Student: We have a nanobody against glutaredoxin, with residues numbered sequentially along each chain rather than by an antibody scheme.

The target is: MKPVQIYTTPTCGYCAAAKRLLTSKGVSYAEVDVAAHPARRAEMMERAGGRRTVPQIFIDGQHVGGCDDLYELNETGKLDPMLQD

The starting design is: QVQLQESGGGSVQAGGSLKLSCAASGRTSSIKRMGWFRQAPGQDREFVATISKYHFTDYADSVKGRFTISRDNAKNTGYLQMNSLKPEDTAVYYCAASLRFDPDDEDEYDYWGQGTQVTVSS

Predicted complex (target, then binder):
Amino acid sequence: MKPVQIYTTPTCGYCAAAKRLLTSKGVSYAEVDVAAHPARRAEMMERAGGRRTVPQIFIDGQHVGGCDDLYELNETGKLDPMLQD
Amino acid sequence: QVQLQESGGGSVQAGGSLKLSCAASGRTSSIKRMGWFRQAPGQDREFVATISKYHFTDYADSVKGRFTISRDNAKNTGYLQMNSLKPEDTAVYYCAASLRFDPDDEDEYDYWGQGTQVTVSS
Repeated sequence: MKPVQIYTTPTCGYCAAAKRLLTSKGVSYAEVDVAAHPARRAEMMERAGGRRTVPQIFIDGQHVGGCDDLYELNETGKLDPMLQD
Repeated sequence: QVQLQESGGGSVQAGGSLKLSCAASGRTSSIKRMGWFRQAPGQDREFVATISKYHFTDYADSVKGRFTISRDNAKNTGYLQMNSLKPEDTAVYYCAASLRFDPDDEDEYDYWGQGTQVTVSS
């Protein structure tokens, strides 16, 4: 499985939805809590093309977007190929 | 290529409720986000609420807990349930649609309705 990184906050329901989808694929993801670490929010925004909302999701270093983008990739059959080695 | 038509506006006493509808027609399968904006006389248009095709929502702080946005993807219709209305909610309410998932910014919405008047009396 390709490495996955997700930027989140502890109380974000859409972050929970994104993590549930990734878990259903058998993916271990690295979670970055941007509420606890303000510098990591700035890092997220730079990598996400200026997007300031959570979640922001990266697969193999590539920005795929937020929760809606992840669900769209799954609905269109594109997520599984992106996750596989 | 997308047309939006609002309905459900009207006059109500403070504390009352209204439900707005927004019917989309045309190339509706491409709509990723529907939103509601409002404009009071002499004010800039302001964001009210937004919902994605996967039902992920966001609200302006001024309406949180009082307004609920929803959508029926099969009917291509969005809704705004407005409860506990205040005179400050008096405005023309506009439905908008975006071909993108990005939330909140007026610039992210490509199609707009004509607006429906909501008037809340003291």

How does it sit?

Tutor: The structures and binding effects here, however plausible, are computed rather than measured. The binder faces an acidic, helical patch. In CDR1, Lys32 forms a salt bridge with the target's Glu72, and Arg33 with its Asp68. In CDR2, Ser52 hydrogen-bonds to Asp68, Lys53 pairs with Glu72, Tyr54 and Phe56 rest on the helices, and Thr57 hydrogen-bonds to the target's Tyr14. In CDR3, Phe101 lies against Asp68 and Glu72, while Asp102 pairs with Arg51 in a target loop. Each round mutates the template, meaning the best binder so far.

Student: Is the S52K variant a stronger binder?

Tutor: No, it's predicted to be much weaker. Ser52 hydrogen-bonds to the target's Asp68, but with lysine the binder has no reliable placement. The charge looks complementary, so the long side chain may simply lack room.

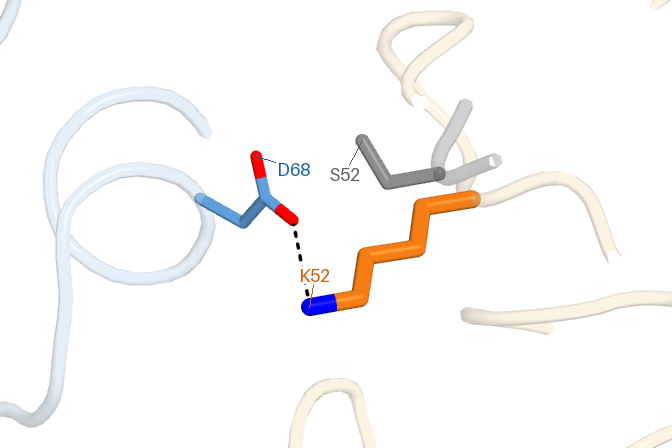
S52K beside the target's Asp68, with the old side chain gray, the new one orange and target residues blue. Here and below, any dashes link polar atoms that lie close in one sampled model; some don't hold up in repeat predictions, and the text doesn't count them.

Student: If the binder carried Y54N+D102Y, would its binding get stronger?

Tutor: No, it's expected to weaken sharply. Tyr54 covers the target's Tyr71, Glu72 and Glu75 and hydrogen-bonds to Glu72. Asparagine offers less surface, and tyrosine at 102 cannot form a salt bridge with Arg51. The variant's position is uncertain, and either mutation could be responsible.

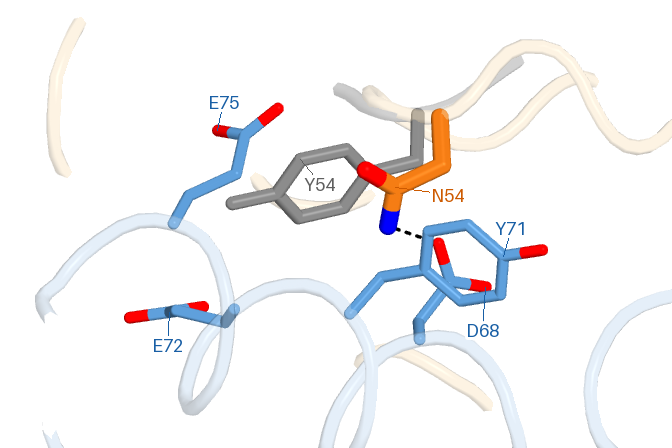
Y54N near the target's Asp68, Tyr71, Glu72 and Glu75.

Student: Is F56K+D102Y harmful or helpful?

Tutor: Very harmful, the predictions suggest. Phe56 nestles against the target's Tyr14, Ala17, Cys67, Asp68 and Tyr71, a largely nonpolar surface that probably suits lysine poorly. Asp102's charge goes too, and no clear binding arrangement emerges.

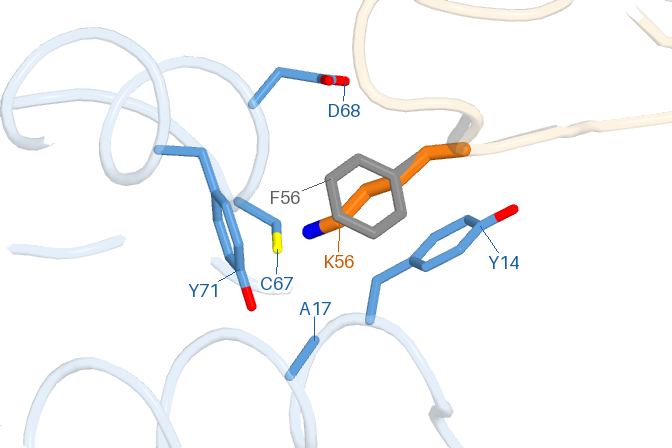
F56K among the target's Tyr14, Ala17, Cys67, Asp68 and Tyr71.

Student: Does F56L+D102W make a stronger binder?

Tutor: No, a far weaker one is predicted, with no dependable docking. Leucine is hydrophobic but lacks a flat ring to lay against the target's tyrosines. Tryptophan, meanwhile, puts neutral bulk where an acid pairs with Arg51.

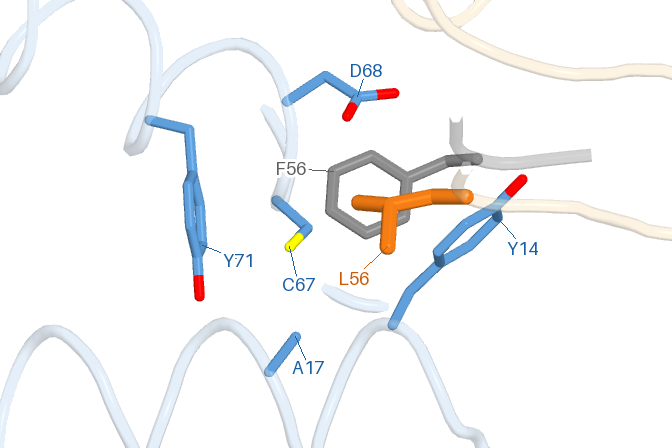
F56L with the target's Tyr14, Ala17, Cys67, Asp68 and Tyr71.

Student: With F56L+D102S, would binding get stronger?

Tutor: No, predicted binding falls steeply and the placement is again doubtful. Serine is small, so bulk at 102 cannot explain both results. Losing Phe56's ring, the salt bridge to the target's Arg51, or both could.

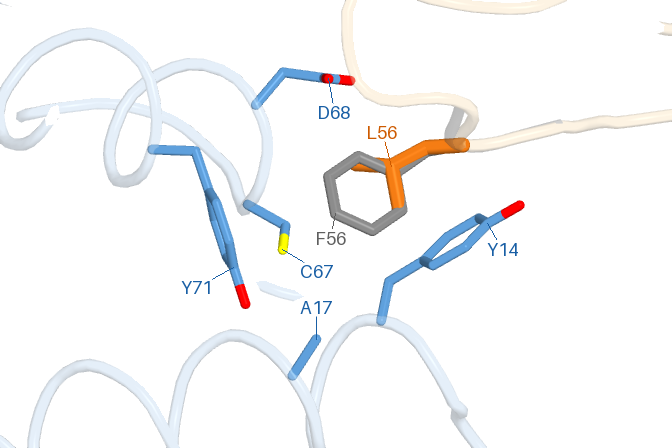
F56L overlaid on the template's pose, by the target's Tyr14, Cys67 and Tyr71.

Student: Is S52H+Y54N harmful or helpful?

Tutor: Strongly harmful, as modelled. Histidine may crowd the spot where Ser52 meets the target's Asp68, while asparagine gives up Tyr54's broad contact with the helix. Without a settled pose, the effects can't be separated.

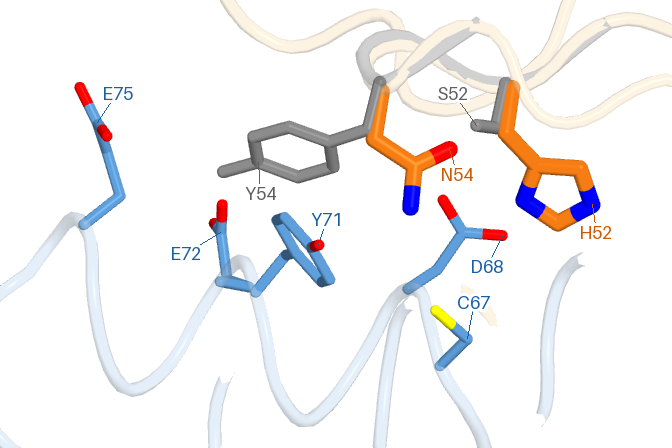
S52H+Y54N near the target's Cys67, Asp68, Tyr71, Glu72 and Glu75.

Student: Is the Y54R+D102S variant stronger?

Tutor: No, it's computed to be much weaker. Arginine might seem suited to the target's Glu72 and Glu75, but it replaces a rigid ring with a flexible chain, and serine removes the charge pairing with Arg51. No convincing complex results.

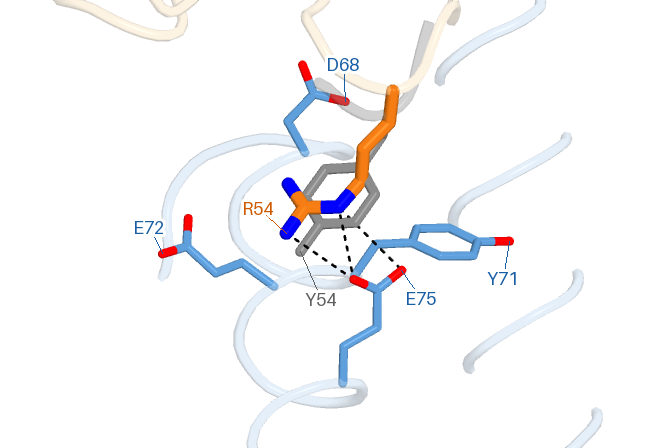
Y54R beside the target's Asp68, Tyr71, Glu72 and Glu75.

Student: If the binder carried Y54L+F56Y, would it hold more tightly?

Tutor: No, it's expected to lose a great deal, and its position is unresolved. Leucine cannot make Tyr54's hydrogen bond to the target's Glu72, and tyrosine brings a hydroxyl to the patch around Ala17 and Cys67. Either might matter.

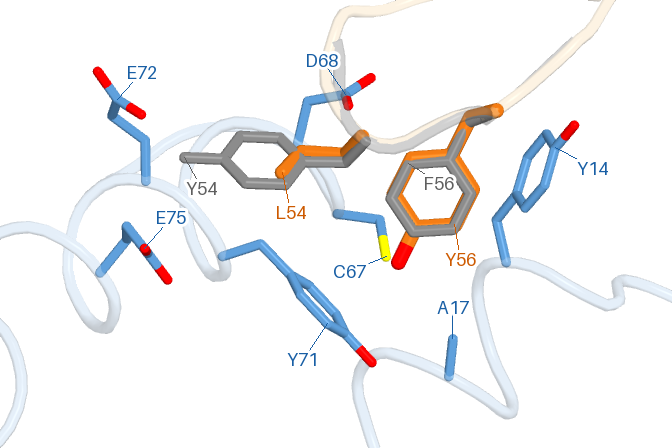
Y54L+F56Y amid the target's Tyr14, Ala17, Cys67, Tyr71 and Glu72.

Student: Does R33Y+F101Y harm or help?

Tutor: It does considerable harm in the prediction, leaving no trustworthy pose. Arg33's salt bridge to the target's Asp68 becomes impossible, and the ring lying on Asp68 and Glu72 gains a hydroxyl. The lost charge is a plausible cause, though it isn't tested alone.

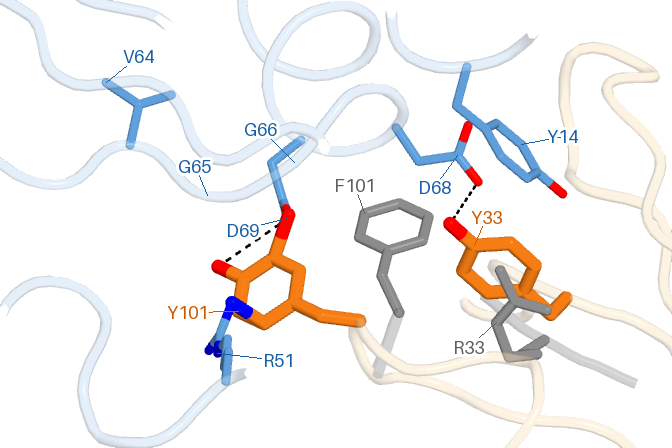
R33Y+F101Y near the target's Tyr14, Arg51, Asp68 and Asp69.

Student: Is the D104E variant a stronger binder?

Tutor: Yes, it's predicted to be stronger, and it becomes the template. Asp104 in CDR3 has no consistent contact with the target. Glu104 lies along the target's loop, forming salt bridges with Arg51 and Arg52 and hydrogen bonds to the backbone of Arg52 and Thr53. The extra methylene presumably brings the same charge within reach.

Nearby, the binder's Glu108 gains a salt bridge to Arg51, and Asp102 a backbone hydrogen bond to it. The binder's Arg100 also comes close to Arg51, a potentially repulsive pairing.

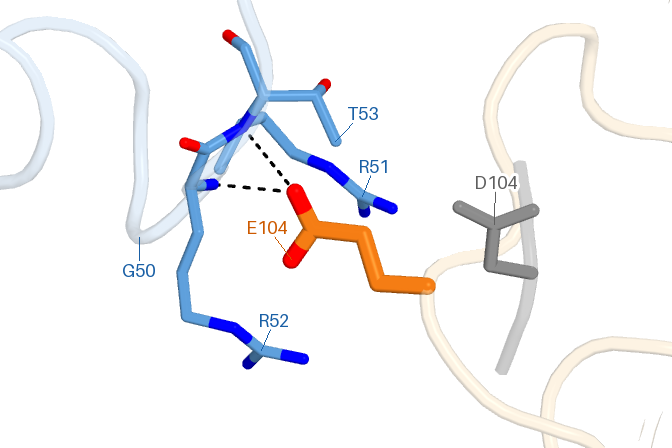
D104E beside the target's Gly50, Arg51, Arg52 and Thr53.

Student: If this template carried F56Y, would binding get stronger?

Tutor: No, it would weaken greatly, by prediction. Phe56's fit against the target's helices gives way to an uncertain placement. Only a hydroxyl is added, so I infer that this site lacks room for it or a good hydrogen-bonding partner.

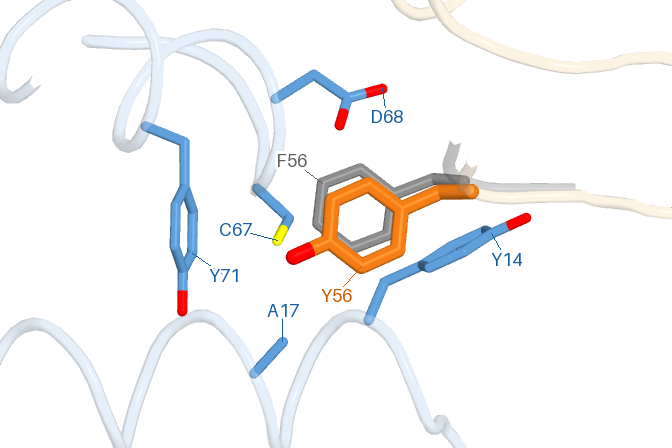
F56Y among the target's Tyr14, Ala17, Cys67, Asp68 and Tyr71.

Student: Is Y54H+D102R harmful or helpful?

Tutor: Very helpful, the predictions indicate, so both mutations join Glu104 in the template. His54 keeps a ring against the target's Tyr71 and Glu72 and the hydrogen bond to Glu72, trading contact with Glu75 for Asp68. Arg102 loses the salt bridge to Arg51 but keeps the backbone hydrogen bond. It also lies against the target's Tyr14 and Thr53 and hydrogen-bonds to Val54's backbone.

The binder's Arg33 and Asp58 gain hydrogen bonds to Tyr14, while Thr57 loses its backbone bond there. Perhaps Glu104 and Glu108 now satisfy Arg51, freeing position 102, but neither mutation can take the credit alone.

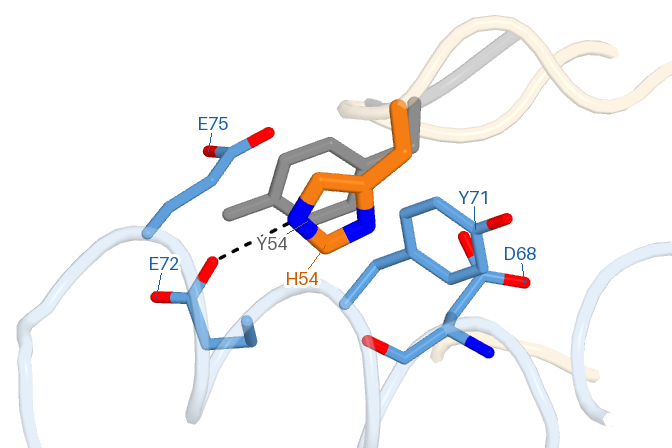
Y54H by the target's Asp68, Tyr71, Glu72 and Glu75.

Student: Does H54R+D58N give a stronger binder?

Tutor: No, a much weaker one is expected, with no well-defined complex. Arginine removes the ring at 54. Asp58 touches and hydrogen-bonds to the target's Tyr14, and neutral asparagine may accept that bond less well. The blame could lie with either.

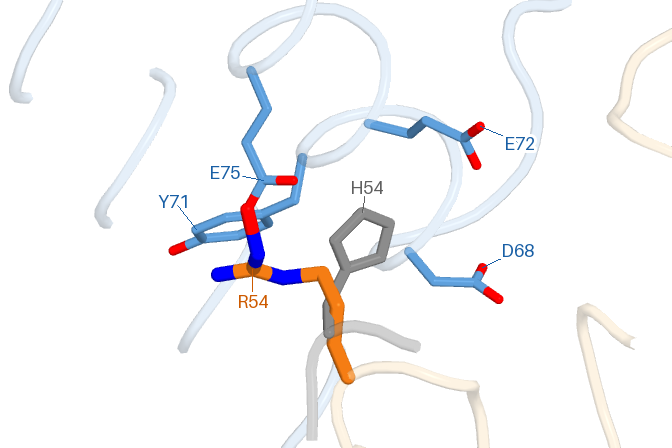
H54R near the target's Asp68, Tyr71, Glu72 and Glu75.

Student: With H54N alone, would binding get stronger?

Tutor: No, modelled binding drops sharply and the docking becomes unreliable. Asparagine could in principle still hydrogen-bond to the target's Glu72, which suggests that the ring's contact with Asp68, Tyr71 and Glu72 matters too.

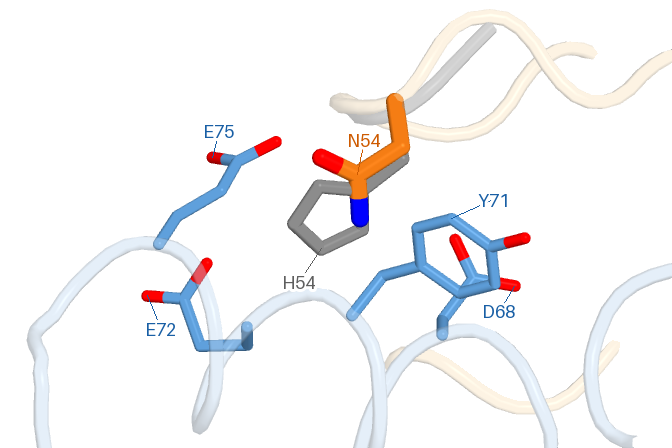
H54N overlaid on the template's pose, by the target's Asp68, Tyr71 and Glu72.

Student: Is F56L+R100W harmful or helpful?

Tutor: Severely harmful, as computed. Tryptophan would remove Arg100's charge from beside the target's Arg51, but adds bulk, while leucine again sacrifices Phe56's ring. The binder can't be placed with assurance, so any benefit at 100 stays hidden.

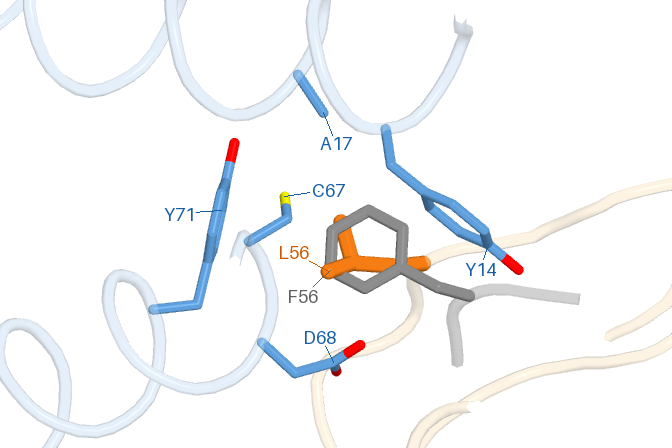
F56L beside the target's Tyr14, Ala17, Cys67, Asp68 and Tyr71.

Student: Is the F101L+P103S variant a stronger binder?

Tutor: No, it's predicted to be far weaker, without a clear pose. Phe101 spreads over the target's Asp68, Asp69 and Glu72, which leucine may cover less well. Pro103 only grazes Arg51, so its contacts explain little, though serine could loosen CDR3.

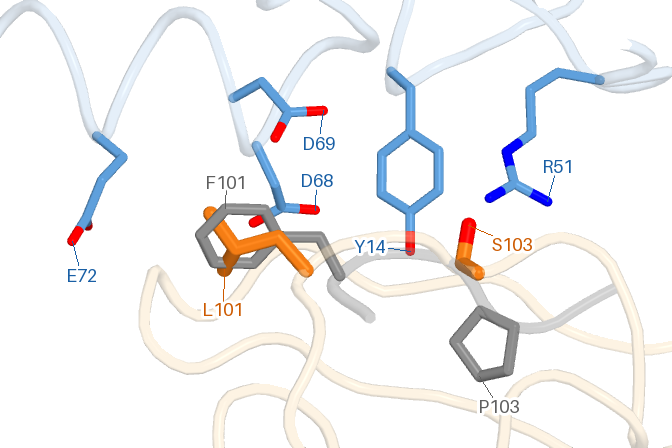
F101L+P103S near the target's Tyr14, Arg51, Asp68, Asp69 and Glu72.

Student: Which design is best overall?

Tutor: The one carrying Y54H+D102R+D104E, predicted to bind far better than the start, with a confidently modelled interface.

Its sequence is: QVQLQESGGGSVQAGGSLKLSCAASGRTSSIKRMGWFRQAPGQDREFVATISKHHFTDYADSVKGRFTISRDNAKNTGYLQMNSLKPEDTAVYYCAASLRFRPEDEDEYDYWGQGTQVTVSS

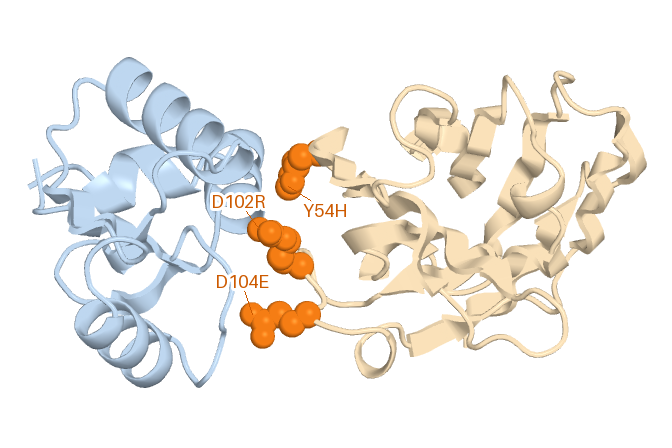
The whole final complex, with the target pale blue, the binder pale orange and the changed side chains as orange spheres.

Student: What does this target want from a binder?

Tutor: For its acidic helix, the predictions favor the binder's Arg33 and Lys53 opposite Asp68 and Glu72, a small hydrogen-bonding serine at 52, and Phe101 lying alongside. They favor phenylalanine at 56, against the target's Tyr14, Ala17, Cys67 and Tyr71, and a hydrogen-bonding ring at 54, histidine in the best design.

For the basic loop, they favor acids that reach Arg51 and Arg52, namely the binder's Glu104, with Glu108 assisting at Arg51. In that setting, Arg102 spans from the loop to the target's Tyr14, which the binder's Asp58 also holds.

They argue against enlarging 52, dropping the ring at 54, or changing Phe56, even by a hydroxyl. Complementary charge alone appears insufficient unless the side chain also fits.